Target: SRPBCC domain-containing protein from Amycolatopsis

Target sequence: MGGTKLTSDDAVRTATGRGFGEWGEVLDAWGARGQGHGEIVGRLVEDYQLGNWWAQTVTVEYERSRGLRPRNGGRDGLFTVSASRTIEASVDDVYKAVAEPAAREEWLDGDRLALRTSQRNKSARFDWGDGATRVNIGFVDKGTKTRIALVHERIVDEETADNFKAYWRDSLTKLKTKLESS

Starting minibinder: SKKERQEELEDEIEEKADALAIYMGNPLDPEELNTAEDLTIDFRSLVGELAKITKESREILIKMAELLGADISVLEAASDDEILEFAKSFEIN

A model of the two together, with the target as the first chain:
Amino acid sequence: MGGTKLTSDDAVRTATGRGFGEWGEVLDAWGARGQGHGEIVGRLVEDYQLGNWWAQTVTVEYERSRGLRPRNGGRDGLFTVSASRTIEASVDDVYKAVAEPAAREEWLDGDRLALRTSQRNKSARFDWGDGATRVNIGFVDKGTKTRIALVHERIVDEETADNFKAYWRDSLTKLKTKLESS
Amino acid sequence: SKKERQEELEDEIEEKADALAIYMGNPLDPEELNTAEDLTIDFRSLVGELAKITKESREILIKMAELLGADISVLEAASDDEILEFAKSFEIN
Repeated sequence: MGGTKLTSDDAVRTATGRGFGEWGEVLDAWGARGQGHGEIVGRLVEDYQLGNWWAQTVTVEYERSRGLRPRNGGRDGLFTVSASRTIEASVDDVYKAVAEPAAREEWLDGDRLALRTSQRNKSARFDWGDGATRVNIGFVDKGTKTRIALVHERIVDEETADNFKAYWRDSLTKLKTKLESS
Repeated sequence: SKKERQEELEDEIEEKADALAIYMGNPLDPEELNTAEDLTIDFRSLVGELAKITKESREILIKMAELLGADISVLEAASDDEILEFAKSFEIN
């Protein structure tokens, strides 16, 4: 038999003193089925001194194990996708290519981003289309390179989320190609 | 194959770490809080899956901690249990 591998249950037990099953029993005994997500997280933080990371993790696993949360969606059944790339261009160039609508026309087909707020060379927050979904973008200066990361949030179903995942992956590739060819 | 899946997971984990970094900083509105929580759960799930298919979980945990800004010199000396305790420090406040 090979060496012991860490499992999700092993990790939570090491970090919190109880496995997911044991946490489930504690939460059931407290009456968590009748509580909201925030109440469950609060209980774990306040009464069991879990850090926010493990309190969130235990709560979500509890909700999923009891049929209170879909496995592929977030707490409201909404979906999130992300994409990221390293681009061999300055953070100033990458930021401008993303934040300015005229610059986006050169690489982003089907652009429906509407800027809400931004911090130059650090972040840009957008509505998408009618604003039912939103896109948040971050930039990390790596000297001659930039790491760009994007999150598209509040997507109503999995098929649409999968489509946006592919769309953003392809779009960031086009951005990389455009900026690295000059 | 197992090696192909490992590479996919490593890429997805880096992507989620980059996404989480967007949400580490200034106050978040309720929608952003929900997003950060969901990304955290996805990140945790990917890390757990990777650990199941590779015996090199220590090195992977250190790499992921580095991507999230941790001081890797401390983690390189740490036991596997200490690295798992460090993973709790990725919490979004």

Every structure and binding outcome here is a computed prediction, not a measurement.

## Candidate 1

E32Y/K88W replaces Glu32, which forms a salt bridge with target Arg125, and Lys88, which grazes target Trp53 and Trp54. The predicted binding call is a loss, so the starting design remains the template.

Tyr32 lies against target Arg125, Asn136 and Glu153, and Trp88 against target Ser8 and Ala11. The binder shifts, and its Asp29 and Glu31 also lose salt bridges, which the added packing may not repay.

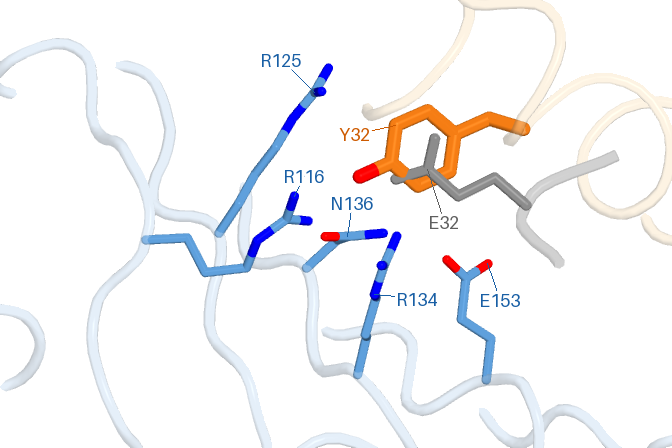
E32Y, with the old side chain gray, the new one orange, and target Arg116, Arg125, Arg134, Asn136 and Glu153 blue. Dashes in these pictures mark polar contacts in a single prediction; only those that persist from model to model count as bonds in the text.

## Candidate 2

L39N/R44G/I53Q/E91Y removes Arg44 from target Trp53. Leu39 skims target Thr80 and Val151, Glu91 skims target Asn52, and Ile53 has no stable contact. Predicted binding after these swaps is far weaker, and the template stays.

No reliable pose emerges. Glycine may destabilize helix 2, and asparagine may suit Leu39's partly nonpolar setting poorly.

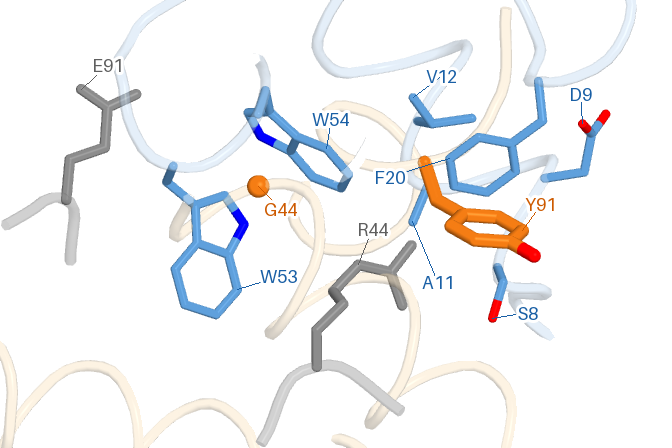
R44G and E91Y, overlaid on the template's pose, with target residues including Trp53 and Trp54.

## Candidate 3

N34Q/A51G changes Asn34, which rests on target Arg75, and Ala51, which has no steady partner. In the model, the pair leaves binding about as is and is not kept.

The pose moves, but Gln34 still meets target Arg75, so either amide seems to serve.

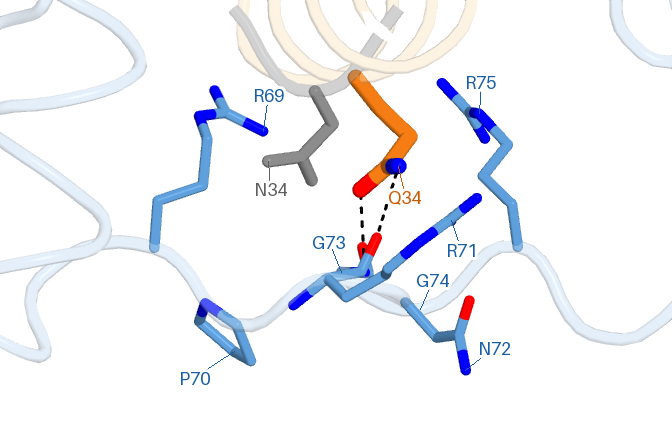
N34Q with target Arg69 through Arg75, the template overlaid on the new pose.

## Candidate 4

K16Q/D29T/E37K/I41R alters, respectively, a hydrogen bond to target Ser82, salt bridges to target Arg134 and Arg75, and packing against target Val60. The computed call is a loss, and the swaps are dropped.

Both bridges disappear. Arg41 hydrogen-bonds to the backbone of target Gly73 but sits near target Arg69, which loses its bridge to binder Asp38. Poorer charge matching with this arginine-rich surface is a likely cause.

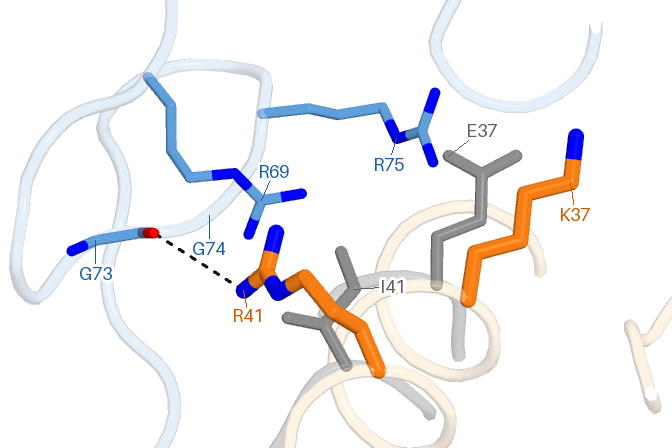
I41R and E37K with target Arg69, Gly73, Gly74 and Arg75, the template overlaid on the new pose.

## Candidate 5

I22V/L28P/F43I/L84K shortens Ile22, which sits on the target's strands at Asn136, Ile137, Ala149 and Leu150. Leu28 brushes target Arg125, while Phe43 and Leu84 lack stable contacts. Binding afterward is expected to be weaker, and the template stands.

Val22 no longer reaches target Leu150, and binder Glu31 and Thr35 lose packing. A looser fit is plausible, though the other swaps could disturb the fold.

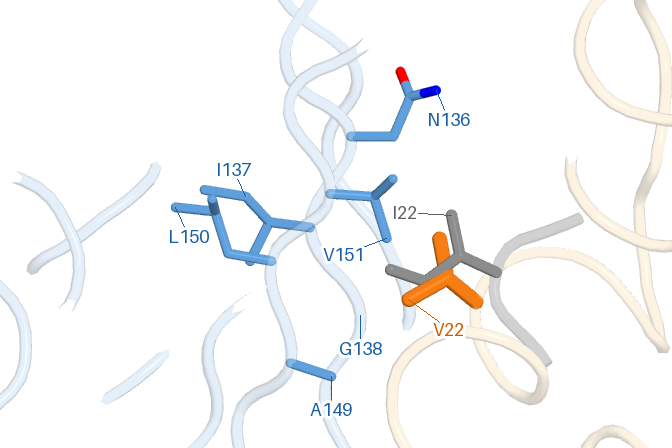
I22V with target Asn136 through Gly138 and Ala149 through Val151.

## Candidate 6

D18R/L39Q/I53V/E85D reverses the charge of Asp18, which hydrogen-bonds to target Ser84 and pairs with target Arg147. Of the other three, only Leu39 even grazes the target. The set greatly weakens predicted binding and is discarded.

The model finds no dependable pose. Repulsion between binder Arg18 and target Arg147 is a reasonable suspect, but no swap is tested alone.

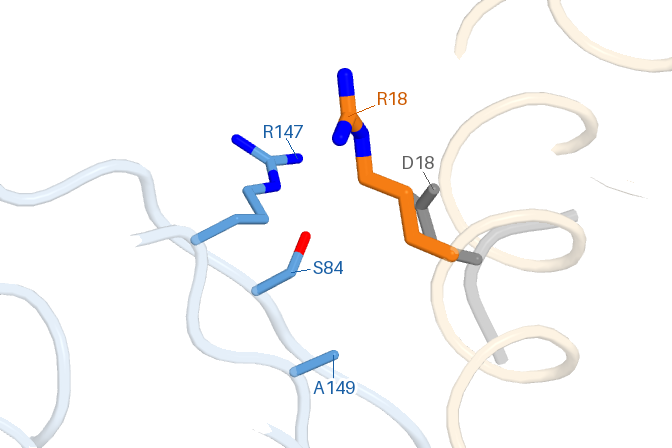
D18R with target Ser84, Arg147 and Ala149.

## Candidate 7

N26H/E31Q replaces Asn26, lightly touching target Gln119, and Glu31, which lies against target Arg134 and bridges to target Arg154. The predicted call is essentially no change, so the template stays.

His26 skims target Arg125. Gln31 packs against and hydrogen-bonds to target Arg154, suggesting that this position does not need a negative charge.

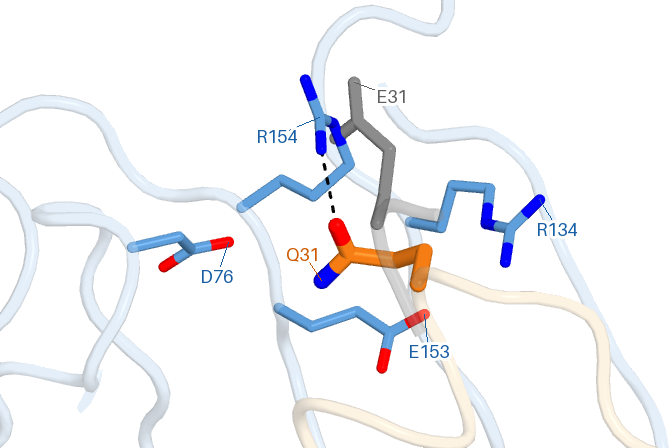
E31Q with target Asp76, Arg134, Glu153 and Arg154.

## Candidate 8

D29Q/E31D/N34E/T40M changes Asp29 and Glu31, bridged to target Arg134 and Arg154 respectively, plus Asn34 on target Arg75 and the unengaged Thr40. Modelled binding after the swaps is weaker, and none is kept.

Asp31 takes over the bridge to target Arg134, Met40 grazes target Trp53, and Glu34 approaches the like-charged target Asp76. That repulsion may contribute, as may the lost links from binder Tyr23 and Asp38 to target Glu153 and Arg69.

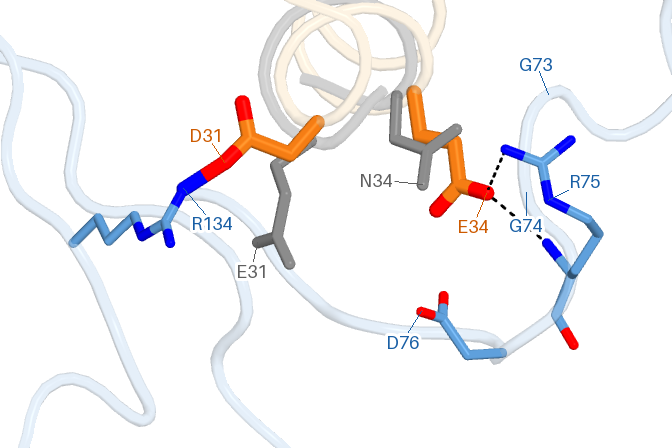
E31D and N34E with target Gly73 through Asp76 and Arg134, the template overlaid on the new pose.

## Candidate 9

K16T/T54D replaces Lys16, hydrogen-bonded to target Ser82, and Thr54, a loop residue without a steady partner. The pair leaves predicted binding roughly as is and is not adopted.

Neither new residue holds a target contact, so that hydrogen bond appears dispensable.

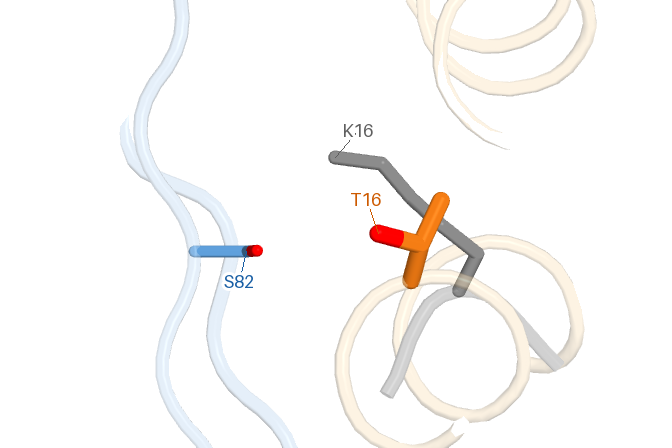
K16T with target Ser82.

## Candidate 10

I22W/T40R/K52D/E85Q enlarges Ile22, seated around target Ile137 and Ala149, and changes three residues lacking stable contacts. The computed binding call is a loss, leaving the template unchanged.

Trp22 lies instead on target Ser123, Arg125, Asn136 and Gly138. Arg40 reaches target Trp53 and Thr57, and binder helix 1 gains salt bridges. These additions may not offset a ring too bulky for isoleucine's seat.

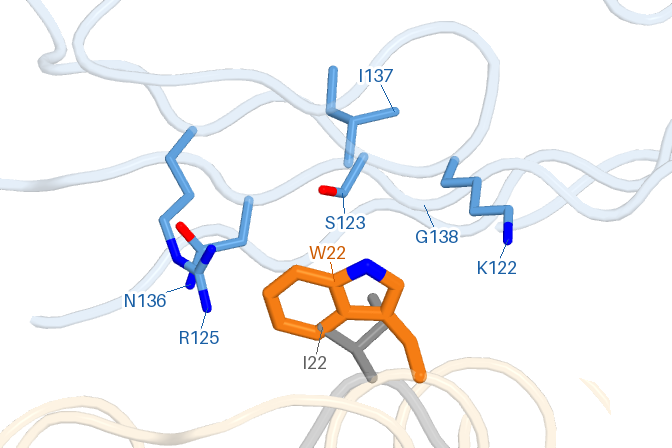
I22W with target residues including Ser123, Arg125, Asn136 and Gly138, the template overlaid on the new pose.

## Candidate 11

L39V/E91K alters two light contacts, Leu39 with target Thr80 and Val151, and Glu91 with target Asn52. Binding afterward is predicted to be weaker, and both swaps are dropped.

Both contacts vanish as the binder shifts. Valine's shorter reach and lower helix propensity could matter, but such faint contacts do not clearly explain the result.

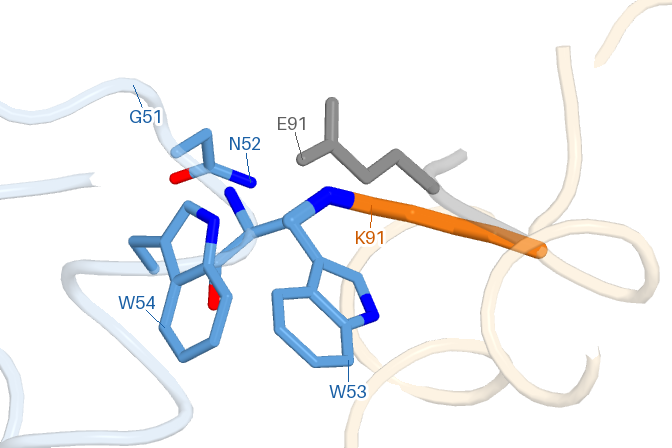
E91K with target Gly51, Asn52, Trp53 and Trp54.

## Candidate 12

L33R/K88F replaces Leu33, which has no steady partner, and Lys88, at the edge of target Trp53 and Trp54. The pair strengthens predicted binding, and this candidate becomes the template.

Phe88 settles against target Ser8, Ala11 and Trp54, while Arg33 stays unengaged. Binder Asp38 gains bonds to target Arg75, and binder Leu61 meets target Leu6. Aromatic packing plausibly helps, although tryptophan here accompanies a loss in candidate 1, and Arg33 may act indirectly.

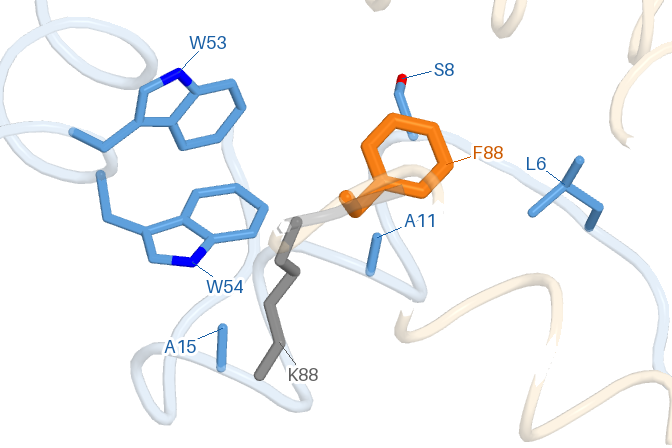
K88F with target Leu6, Ser8, Ala11, Ala15, Trp53 and Trp54.

## Candidate 13

G48A/E85D changes residues in helices 2 and 5, neither in steady contact with the target. The predicted call is a gain, and both swaps join the template.

Asp85 fits against target Asp10, despite their like charges, and hydrogen-bonds to the backbone of target Ala11. Ala48 has no stable contact but may stiffen its helix. Either effect could account for the gain.

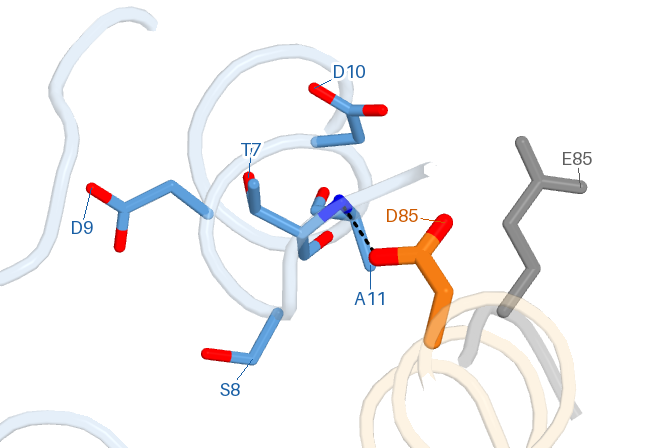
E85D with target Thr7 through Ala11, the previous template overlaid on the new pose.

## Candidate 14

E31K/E37Y/S45D/A51K changes four helix 2 residues. In the current template, Glu31 bridges to target Arg134 and Arg154 near target Glu153, Glu37 contacts target Trp53 and Arg75, Ser45 contacts target Glu61 and Arg64, and Ala51 is unengaged. Computed binding after the swaps is stronger, and all are carried forward.

Tyr37 lies on target His37 and Gly38, Asp45 pairs with target Arg64, and binder Asp38 regains its bridge to target Arg69. Lys51 finds no partner. The new contacts may outweigh the cost of placing Lys31 beside the target's arginines.

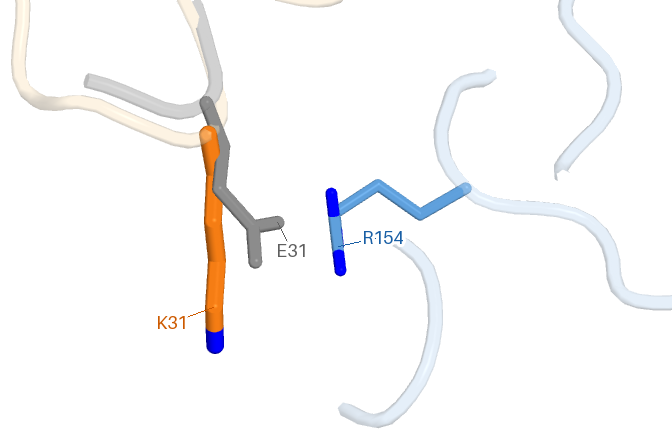
E31K with target Arg154, the previous template overlaid on the new pose.

## Candidate 15

R44Y/K52W/L84V/F88Q replaces Arg44, now spanning target Trp53, Gln56, Thr57 and Val60, and Lys52, on target Leu6. Leu84 and Phe88 also press against target Trp53. The set weakens modelled binding and is not kept.

Tyr44 only brushes target Trp53, the other new residues lose contact, and binder Tyr23 and Asp29 lose interactions too. Dismantling the packing around that tryptophan is the likely cost.

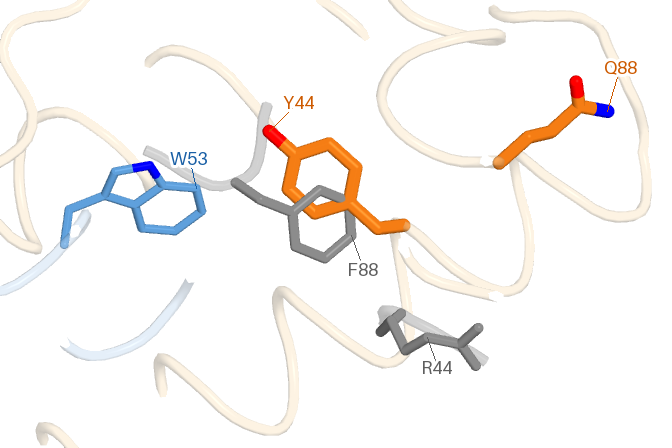
R44Y and F88Q with target Trp53, the template overlaid on the new pose.

## Final design

Candidate 14 is the best overall, carrying E31K/L33R/E37Y/S45D/G48A/A51K/E85D/K88F. Its interface is confidently modelled, and its predicted binding is far stronger than the starting design's.

Final sequence: SKKERQEELEDEIEEKADALAIYMGNPLDPKERNTAYDLTIDFRDLVAELKKITKESREILIKMAELLGADISVLEAASDDEILDFAFSFEIN

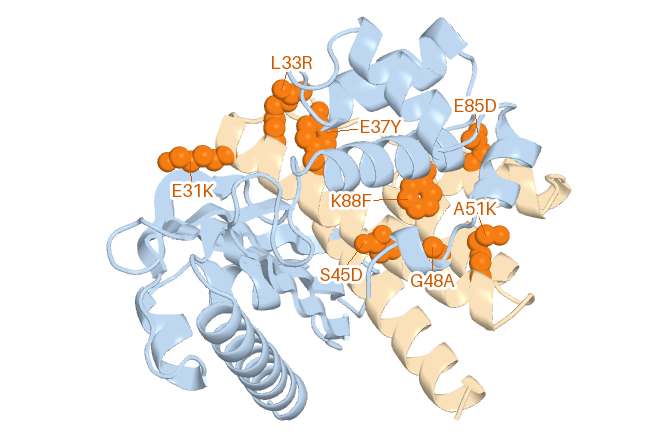
The final complex, with the target pale blue, the binder pale orange, and side chains that differ from the start as orange spheres.

## What the predictions favor

Against the target's strands, the predictions favor acidic binder residues at 14 and 18 for target Arg147, at 29 for target Arg134 and at 32 for target Arg125. Alongside these, they favor medium-sized hydrophobic side chains, as in binder Ile22 and Leu39, and a hydrogen-bonding ring, as in binder Tyr23.

Toward the target's helices, they favor binder Asp38 and Asp45 facing target Arg69 and Arg64, and binder Tyr37 on target His37. Target Trp53 is best surrounded by the binder's long Arg44 and nonpolar Val47, Ala48, Leu84 and Phe88.

Binder positions 16 and 31 appear tolerant. The predictions disfavor positive charge at 18 or 41, resizing Ile22, shorter or polar residues at 39, and uncovering target Trp53. Because every candidate combines swaps, each single-position preference remains an inference.